Student: The target is acylphosphatase, with this sequence: MSDEARITAWVRGRVQGVGFRWFTRENALEIGGLTGFALNLDDGRVQVVAEGPRENCHRLLDWLRSGDTPGRVDGVTEIWDTPRGGYEGFQVR

The starting binder is a nanobody: QWQLVESGGGLVQAGGSLRLSCTASGFTFSTALLGWYRQTAGNEREWVAAIAPDGSTEYADSVKGRFTISRDNAKNTVYLQMNSLKPEDTAVYYCAALEPPSPDSPLGKLYWGQGTPVTVSS

A model of the two together, with the target as the first chain:
Amino acid sequence: MSDEARITAWVRGRVQGVGFRWFTRENALEIGGLTGFALNLDDGRVQVVAEGPRENCHRLLDWLRSGDTPGRVDGVTEIWDTPRGGYEGFQVR
Amino acid sequence: QWQLVESGGGLVQAGGSLRLSCTASGFTFSTALLGWYRQTAGNEREWVAAIAPDGSTEYADSVKGRFTISRDNAKNTVYLQMNSLKPEDTAVYYCAALEPPSPDSPLGKLYWGQGTPVTVSS
Repeated sequence: MSDEARITAWVRGRVQGVGFRWFTRENALEIGGLTGFALNLDDGRVQVVAEGPRENCHRLLDWLRSGDTPGRVDGVTEIWDTPRGGYEGFQVR
Repeated sequence: QWQLVESGGGLVQAGGSLRLSCTASGFTFSTALLGWYRQTAGNEREWVAAIAPDGSTEYADSVKGRFTISRDNAKNTVYLQMNSLKPEDTAVYYCAALEPPSPDSPLGKLYWGQGTPVTVSS
């Protein structure tokens, strides 16, 4: 419980129209313990919000930065915060 | 070592149908996220469809209502049924599978087939 965290990550690159949000959801579900969403932004980025155990949030962030993703990730900017709650599972938005 | 082999491509007239198959080996098929992509010369690969382990599906807007992805875990095969084909569907079609992150593979791995060409003539 005290190791719960929230990340908000903004992913730049060729990340829309390539299945990226679906792969993000599937990885979050496989890592486990994560709730949140992946959202296409109007400027071409994908926003990923994840809440859960801090180690699991790090594992998702590592995949976003360095994993074998669909498309091409050119960079990730993230912030860490305390969990806000209220998410049902991990959604593609 | 994961391997993906596509088949079923060919030449078809506009309005026609094709069914692509992709047979997988070397991994646990039932837990993989599977997808189809396509690529024309000089362009980056375009996502077409995906099917999750829980059976849920998603499609690119350009193919919704015309294409159906499905999986047969007993045969380690994912299918793409392509109906109402248009000349703009002409591409090399690739099967993809995602090995999710795990303790033994912390970054996961995305695997690609070698592709099967589809030509849709007007």

How does it sit on the target?

Tutor: It lies across a largely helical surface. The structures and binding outcomes here are computational estimates, and none has been measured. Numbering runs sequentially along each chain, not by an antibody scheme.

At the center, binder L33 in CDR1 touches target F23 and E26. In CDR2, E58 rests against target W22, and D54 forms a salt bridge with target R25. In CDR3, L98 and L110 also meet target F23, while P100 and P101 touch target E30 and N27, L107 lies against target D62 and S66, and K109 pairs with target D68. The framework joins in: Y37 and W47 hydrogen-bond to the target backbone at V18 and G17, and E44 forms salt bridges with target R14 and R72. This is our baseline until a candidate beats it.

Student: Is the candidate with L33N and P100R worse at binding than the baseline?

Tutor: Yes, it is predicted to be far worse. It replaces the leucine against target F23 and E26 with a polar amide, and the proline beside target E30 with a long, charged side chain. No reliable pose emerges, so lost hydrophobic contact and loop rigidity are only possible causes.

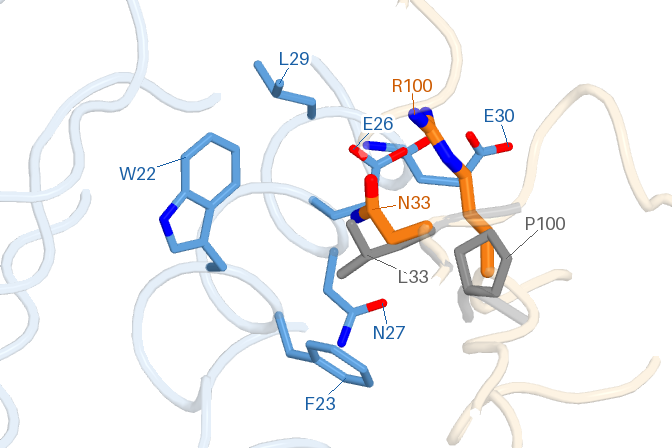
L33N and P100R overlaid on the baseline pose, with old side chains gray, new ones orange and target residues, including F23, E26 and E30, blue. Here and below, any dashes link polar atoms that lie close in one sampled model; the discussion ignores those that don't recur across predictions.

Student: So if I introduce A52Y and E58Y, does binding go down?

Tutor: Yes, predicted binding drops. In CDR2, A52 only grazes target W22 and E26, while E58 lies against that tryptophan. Two tyrosines may crowd this spot, but their placement is too uncertain to tell.

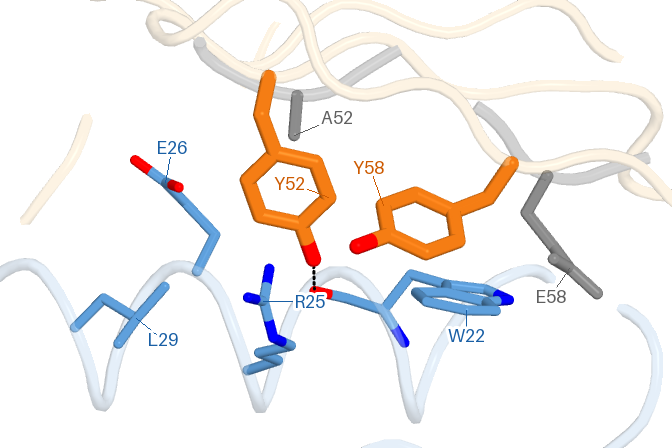
A52Y and E58Y with target W22, R25, E26 and L29.

Student: Would L98R and L110N hurt how this binder sticks?

Tutor: Yes, they are predicted to hurt. Both CDR3 leucines cover target F23, and binder L110 also touches target D68 and P70. Charged or polar replacements plausibly suit that aromatic ring less well, though there is no dependable structure to check.

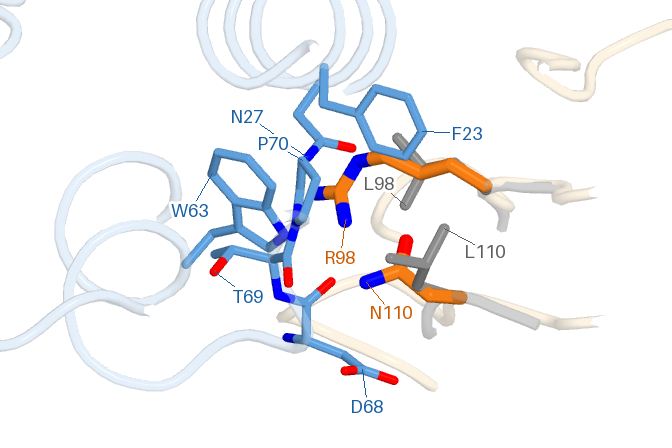
L98R and L110N overlaid on the baseline pose, with target F23, W63, D68 and P70.

Student: Does a candidate with S56L and L110K gain or lose affinity?

Tutor: It loses a great deal of predicted affinity. Binder S56 in CDR2 only skims target W22 and R25, whereas binder L110 sits against target F23, D68 and P70. The new contacts are unresolved, but any attraction between lysine and that aspartate seems insufficient to rescue the pair.

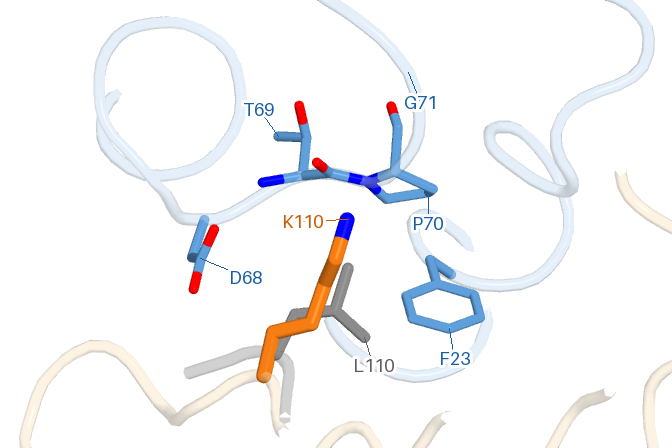
L110K overlaid on the baseline pose, with target F23, D68, T69 and P70.

Student: Would L33F and E58K strengthen the grip?

Tutor: No, the modelled grip is much weaker. Phenylalanine adds bulk where leucine meets target F23 and E26, and lysine reverses the charge beside target W22, near the positive target R25. Crowding and repulsion are both plausible, but the complex cannot be placed with confidence.

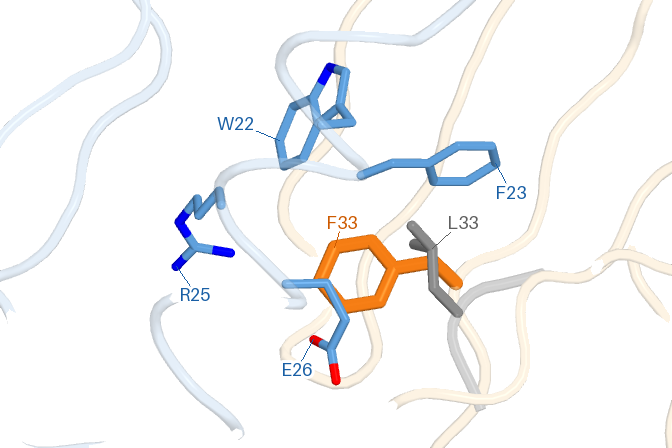
L33F with target W22, F23, R25 and E26.

Student: Is the candidate with S56R and P100E a worse binder?

Tutor: Yes, it is predicted to be much worse. Judging only from the baseline, since this candidate has no trustworthy pose, each mutation brings like charges together: arginine near target R25, and glutamate near target E30. Yet the candidate with arginine at binder position 100 also loses, so removing proline may matter more than charge.

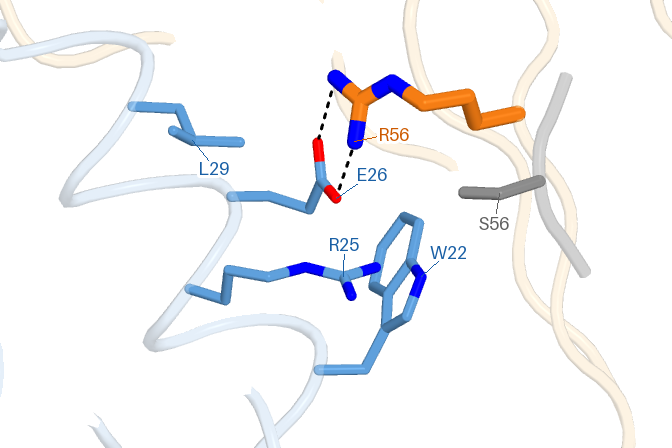
S56R with target W22, R25, E26 and L29.

Student: Would P100H and L110I hurt binding?

Tutor: Yes, they are expected to hurt badly. The proline against target E30 goes again, and isoleucine moves a branch closer to the backbone where binder L110 hydrogen-bonds to target D68. Either could distort CDR3, although the new arrangement is unclear.

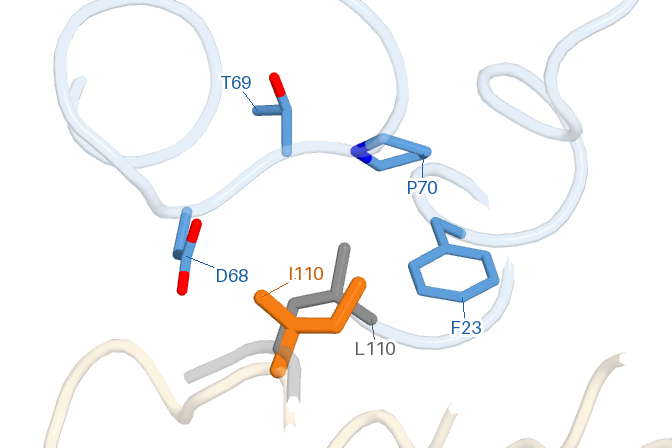
L110I overlaid on the baseline pose, with target F23, D68, T69 and P70.

Student: With E58W and L98Y, is affinity gained or lost?

Tutor: Neither; predicted affinity is about the same. Binder W58 keeps the contact with target W22 and reaches target R25. Binder Y98 stays against target F23 and adds hydrogen bonds to target N27 and W63. Meanwhile, binder L107 trades target D62 for G67, and binder L110 loses its packing against target D68. Gains and losses may cancel, and the starting design remains the baseline.

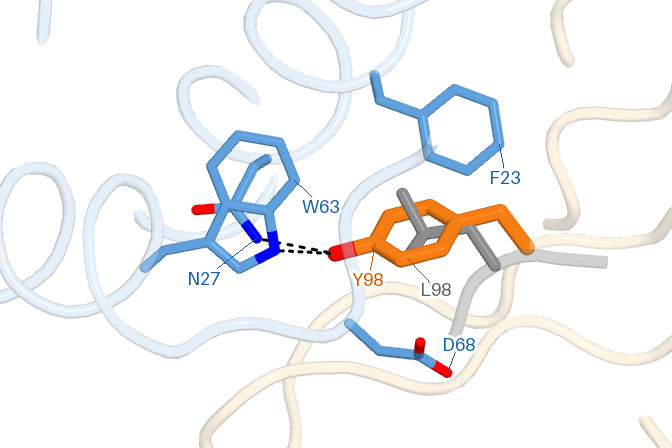
L98Y with target F23, N27, W63 and D68.

Student: Would L33S and G108A strengthen how the binder grips?

Tutor: Yes, they strengthen predicted binding. Serine keeps leucine's contacts with target F23 and E26 and adds a hydrogen bond to that glutamate. In CDR3, glycine hardly reaches target D68, whereas alanine settles against target W63, a good partner for a methyl group.

Nearby, binder A50 gains target F23, binder L98 gains target W63, and binder P101 moves from target N27 to I31. Binder L107 and L110 lose target S66 and F23, respectively. Neither mutation can be credited alone, and both enter the new baseline.

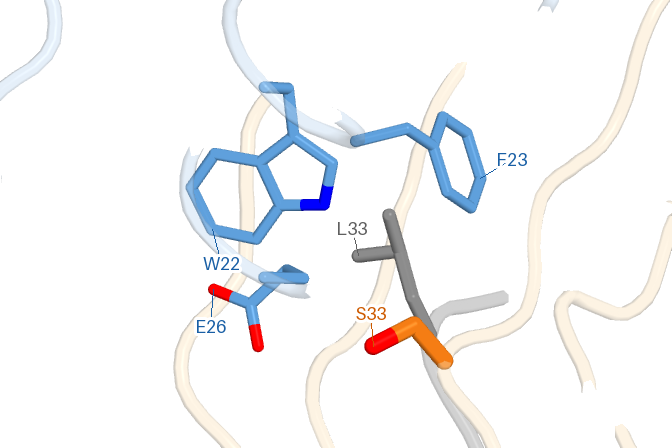
L33S with target W22, F23 and E26.

Student: Is a candidate adding L98V and P100S worse than that baseline?

Tutor: Yes, far worse in the prediction. Binder L98 now spans target F23, N27 and W63, which the shorter valine may fail to do. Serine could also loosen the loop where proline meets target E30. Without a credible pose, both remain inferences.

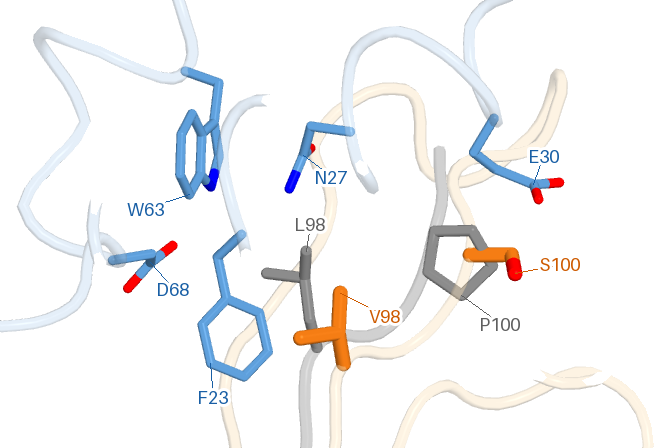
L98V and P100S with target F23, N27, E30 and W63.

Student: If I introduce S33I and E99L, does binding go down?

Tutor: Yes, computed binding drops sharply. Isoleucine touches target W22 as well as F23 and E26, but cannot make serine's hydrogen bond to the glutamate, which may be costly. Binder position 99 in CDR3 has no lasting target contact either way, so any effect there is probably indirect.

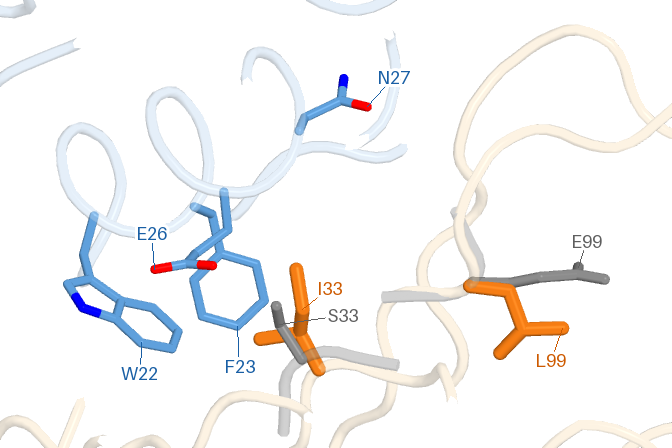
S33I and E99L with target W22, F23, E26 and N27.

Student: Would T31R and A32L hurt how the binder sticks?

Tutor: No, they are predicted to help a great deal, actually. Their own contacts do not explain it: binder T31 just brushes target E30, and neither A32 nor the two new CDR1 residues steadily touch the target. Elsewhere, binder K109 recovers the salt bridge to target D68 seen in the starting design. The pair may support the binding loops indirectly, and both mutations join the baseline.

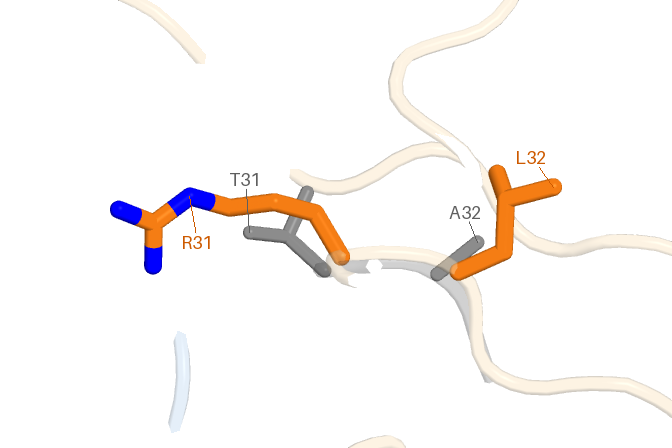
T31R and A32L, with no target residue near enough to be drawn.

Student: Does adding I51L and P100Y gain or lose affinity?

Tutor: It loses predicted affinity by a wide margin. Binder position 51 in CDR2 only grazes target W22 before and after. Tyrosine reaches target E26 and N27 in addition to E30, but that wider contact may not make up for losing proline's backbone constraint.

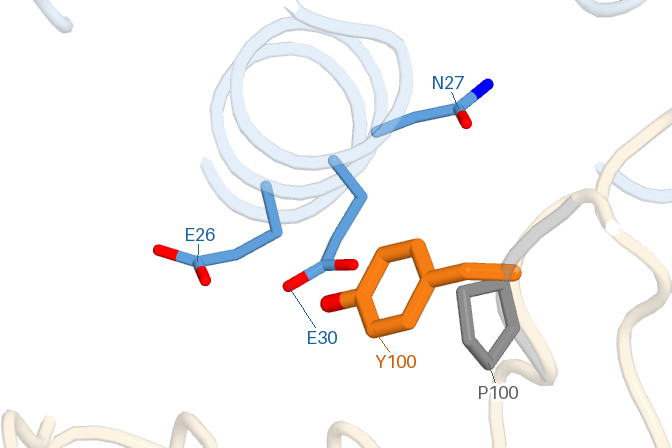
P100Y with target E26, N27 and E30.

Student: Would A108F and K109R tighten the grip?

Tutor: No, they greatly weaken the modelled grip. Phenylalanine spreads over target N27, E30, I31 and W63, but the backbone hydrogen bond that binder A108 now has with target W63 disappears. Arginine keeps the positive charge yet scarcely reaches target D68, losing lysine's salt bridge. Either lost bond could matter.

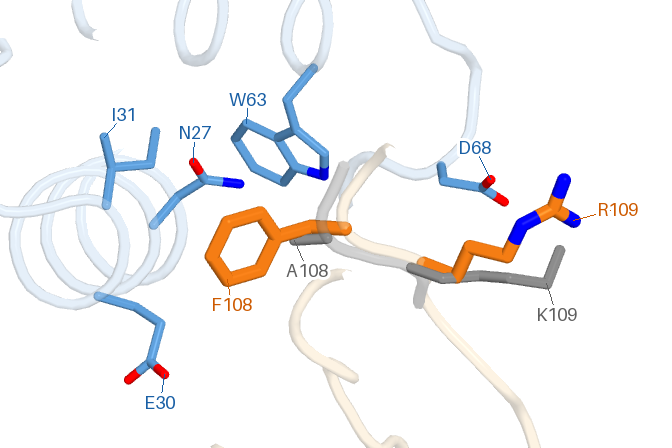
A108F and K109R with target N27, E30, I31, W63 and D68.

Student: Is the candidate with A50M and A108W worse at binding?

Tutor: Yes, it is predicted to be far worse. In CDR2, A50 touches target W22 and F23, but methionine keeps only the former. Binder W108 leaves target W63 for E26, N27 and E30.

The whole pose shifts. Binder L98 and L110 gain target E26 and F23, respectively, but binder S33 loses target F23. The framework also loses the E44 salt bridge to target R72 and a backbone hydrogen bond between binder R45 and target R14. The added bulk seems to push the binder out of its seat.

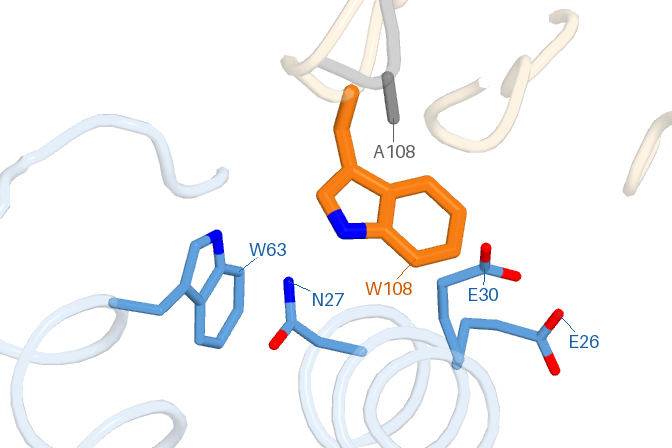
A108W with the baseline binder overlaid on the new pose, alongside target E26, N27, E30 and W63.

Student: So with S33W and I51F, does binding go down?

Tutor: Yes, it is expected to fall steeply. Binder S33 now nestles against target W22, F23 and E26, where tryptophan probably lacks room. Binder I51 has little contact with target W22, so phenylalanine might instead disturb the nanobody's own packing. No convincing pose is available to settle it.

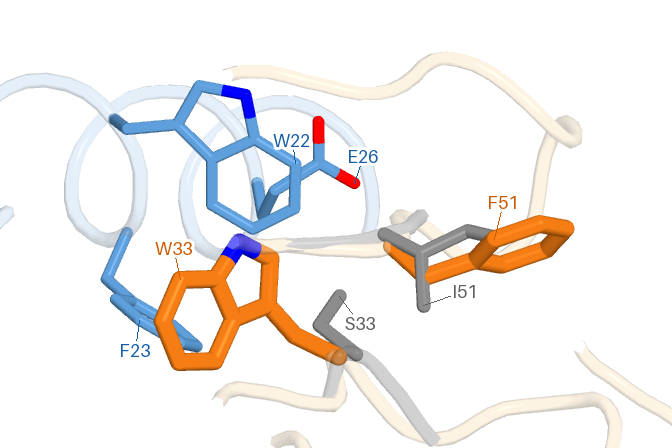
S33W and I51F overlaid on the baseline pose, with target W22, F23 and E26.

Student: Would S33N and A50Y hurt binding?

Tutor: Yes, the predicted harm is large. Asparagine keeps only target E26 among serine's partners. Tyrosine retains alanine's contacts with target W22 and F23 and hydrogen-bonds to target E26. Binder L110 gains target F23, while binder A52 loses target W22. The larger residues may be displacing small neighbors from the aromatic patch.

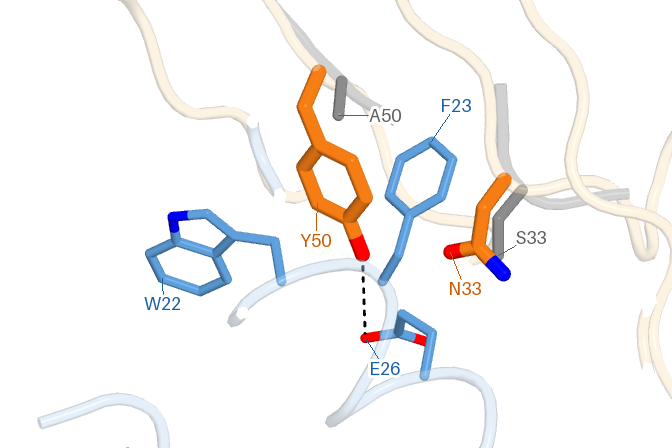
S33N and A50Y with target W22, F23 and E26.

Student: Does the candidate with P106E and K109H gain or lose affinity?

Tutor: It suffers a large loss in computed affinity. In CDR3, P106 only skims target R59, while glutamate there gains a backbone hydrogen bond with it. Histidine hydrogen-bonds to target D68 but gives up lysine's packing and salt bridge. Being shorter and mostly neutral, it may suit aspartate less well, though removing proline could also contribute.

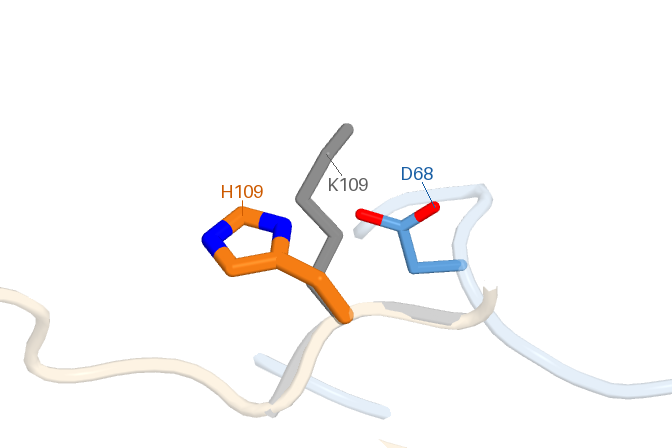
K109H with target D68.

Student: Which design comes out best overall?

Tutor: The one carrying T31R, A32L, L33S and G108A. It is predicted to bind far better than the start, and its interface is modelled with confidence: QWQLVESGGGLVQAGGSLRLSCTASGFTFSRLSLGWYRQTAGNEREWVAAIAPDGSTEYADSVKGRFTISRDNAKNTVYLQMNSLKPEDTAVYYCAALEPPSPDSPLAKLYWGQGTPVTVSS

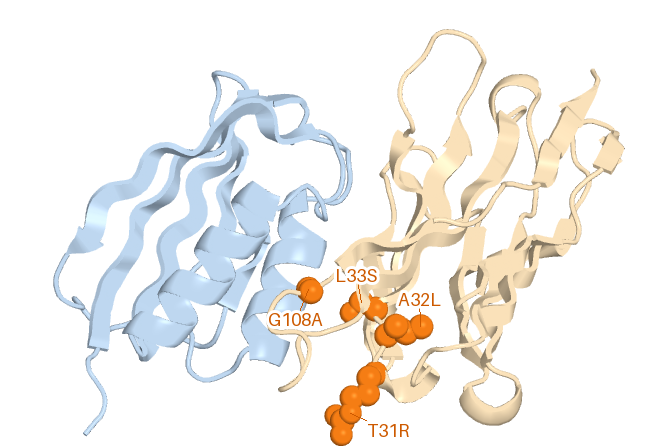
The final complex, with the target pale blue, the binder pale orange and side chains that differ from the start as orange spheres.

Student: What does this target want from a binder?

Tutor: The mutations all come in pairs, so preferences at single positions are inferences. The predictions favor small residues against the target's aromatic rings: serine at binder position 33 and alanine at 50 facing target W22 and F23, and alanine at binder 108 facing target W63. They also favor binder R31 with L32, apparently as indirect support.

In CDR3, they favor proline at 100, lysine at 109 for target D68, and leucine at 110 against the target loop from D68 to P70. Binder position 98 suits a sizeable hydrophobic side chain on target F23, either leucine or, alongside E58W, tyrosine. Framework Y37, E44, R45 and W47 hold the target around R14, V18 and R72, though no candidate tests them.

The predictions disfavor bulk at binder positions 33, 50 and 108, and replacements for binder P100, K109 or L110, even chemically similar ones. They favor a close fit that preserves the bonds to target W63 and D68 over larger side chains that simply touch more.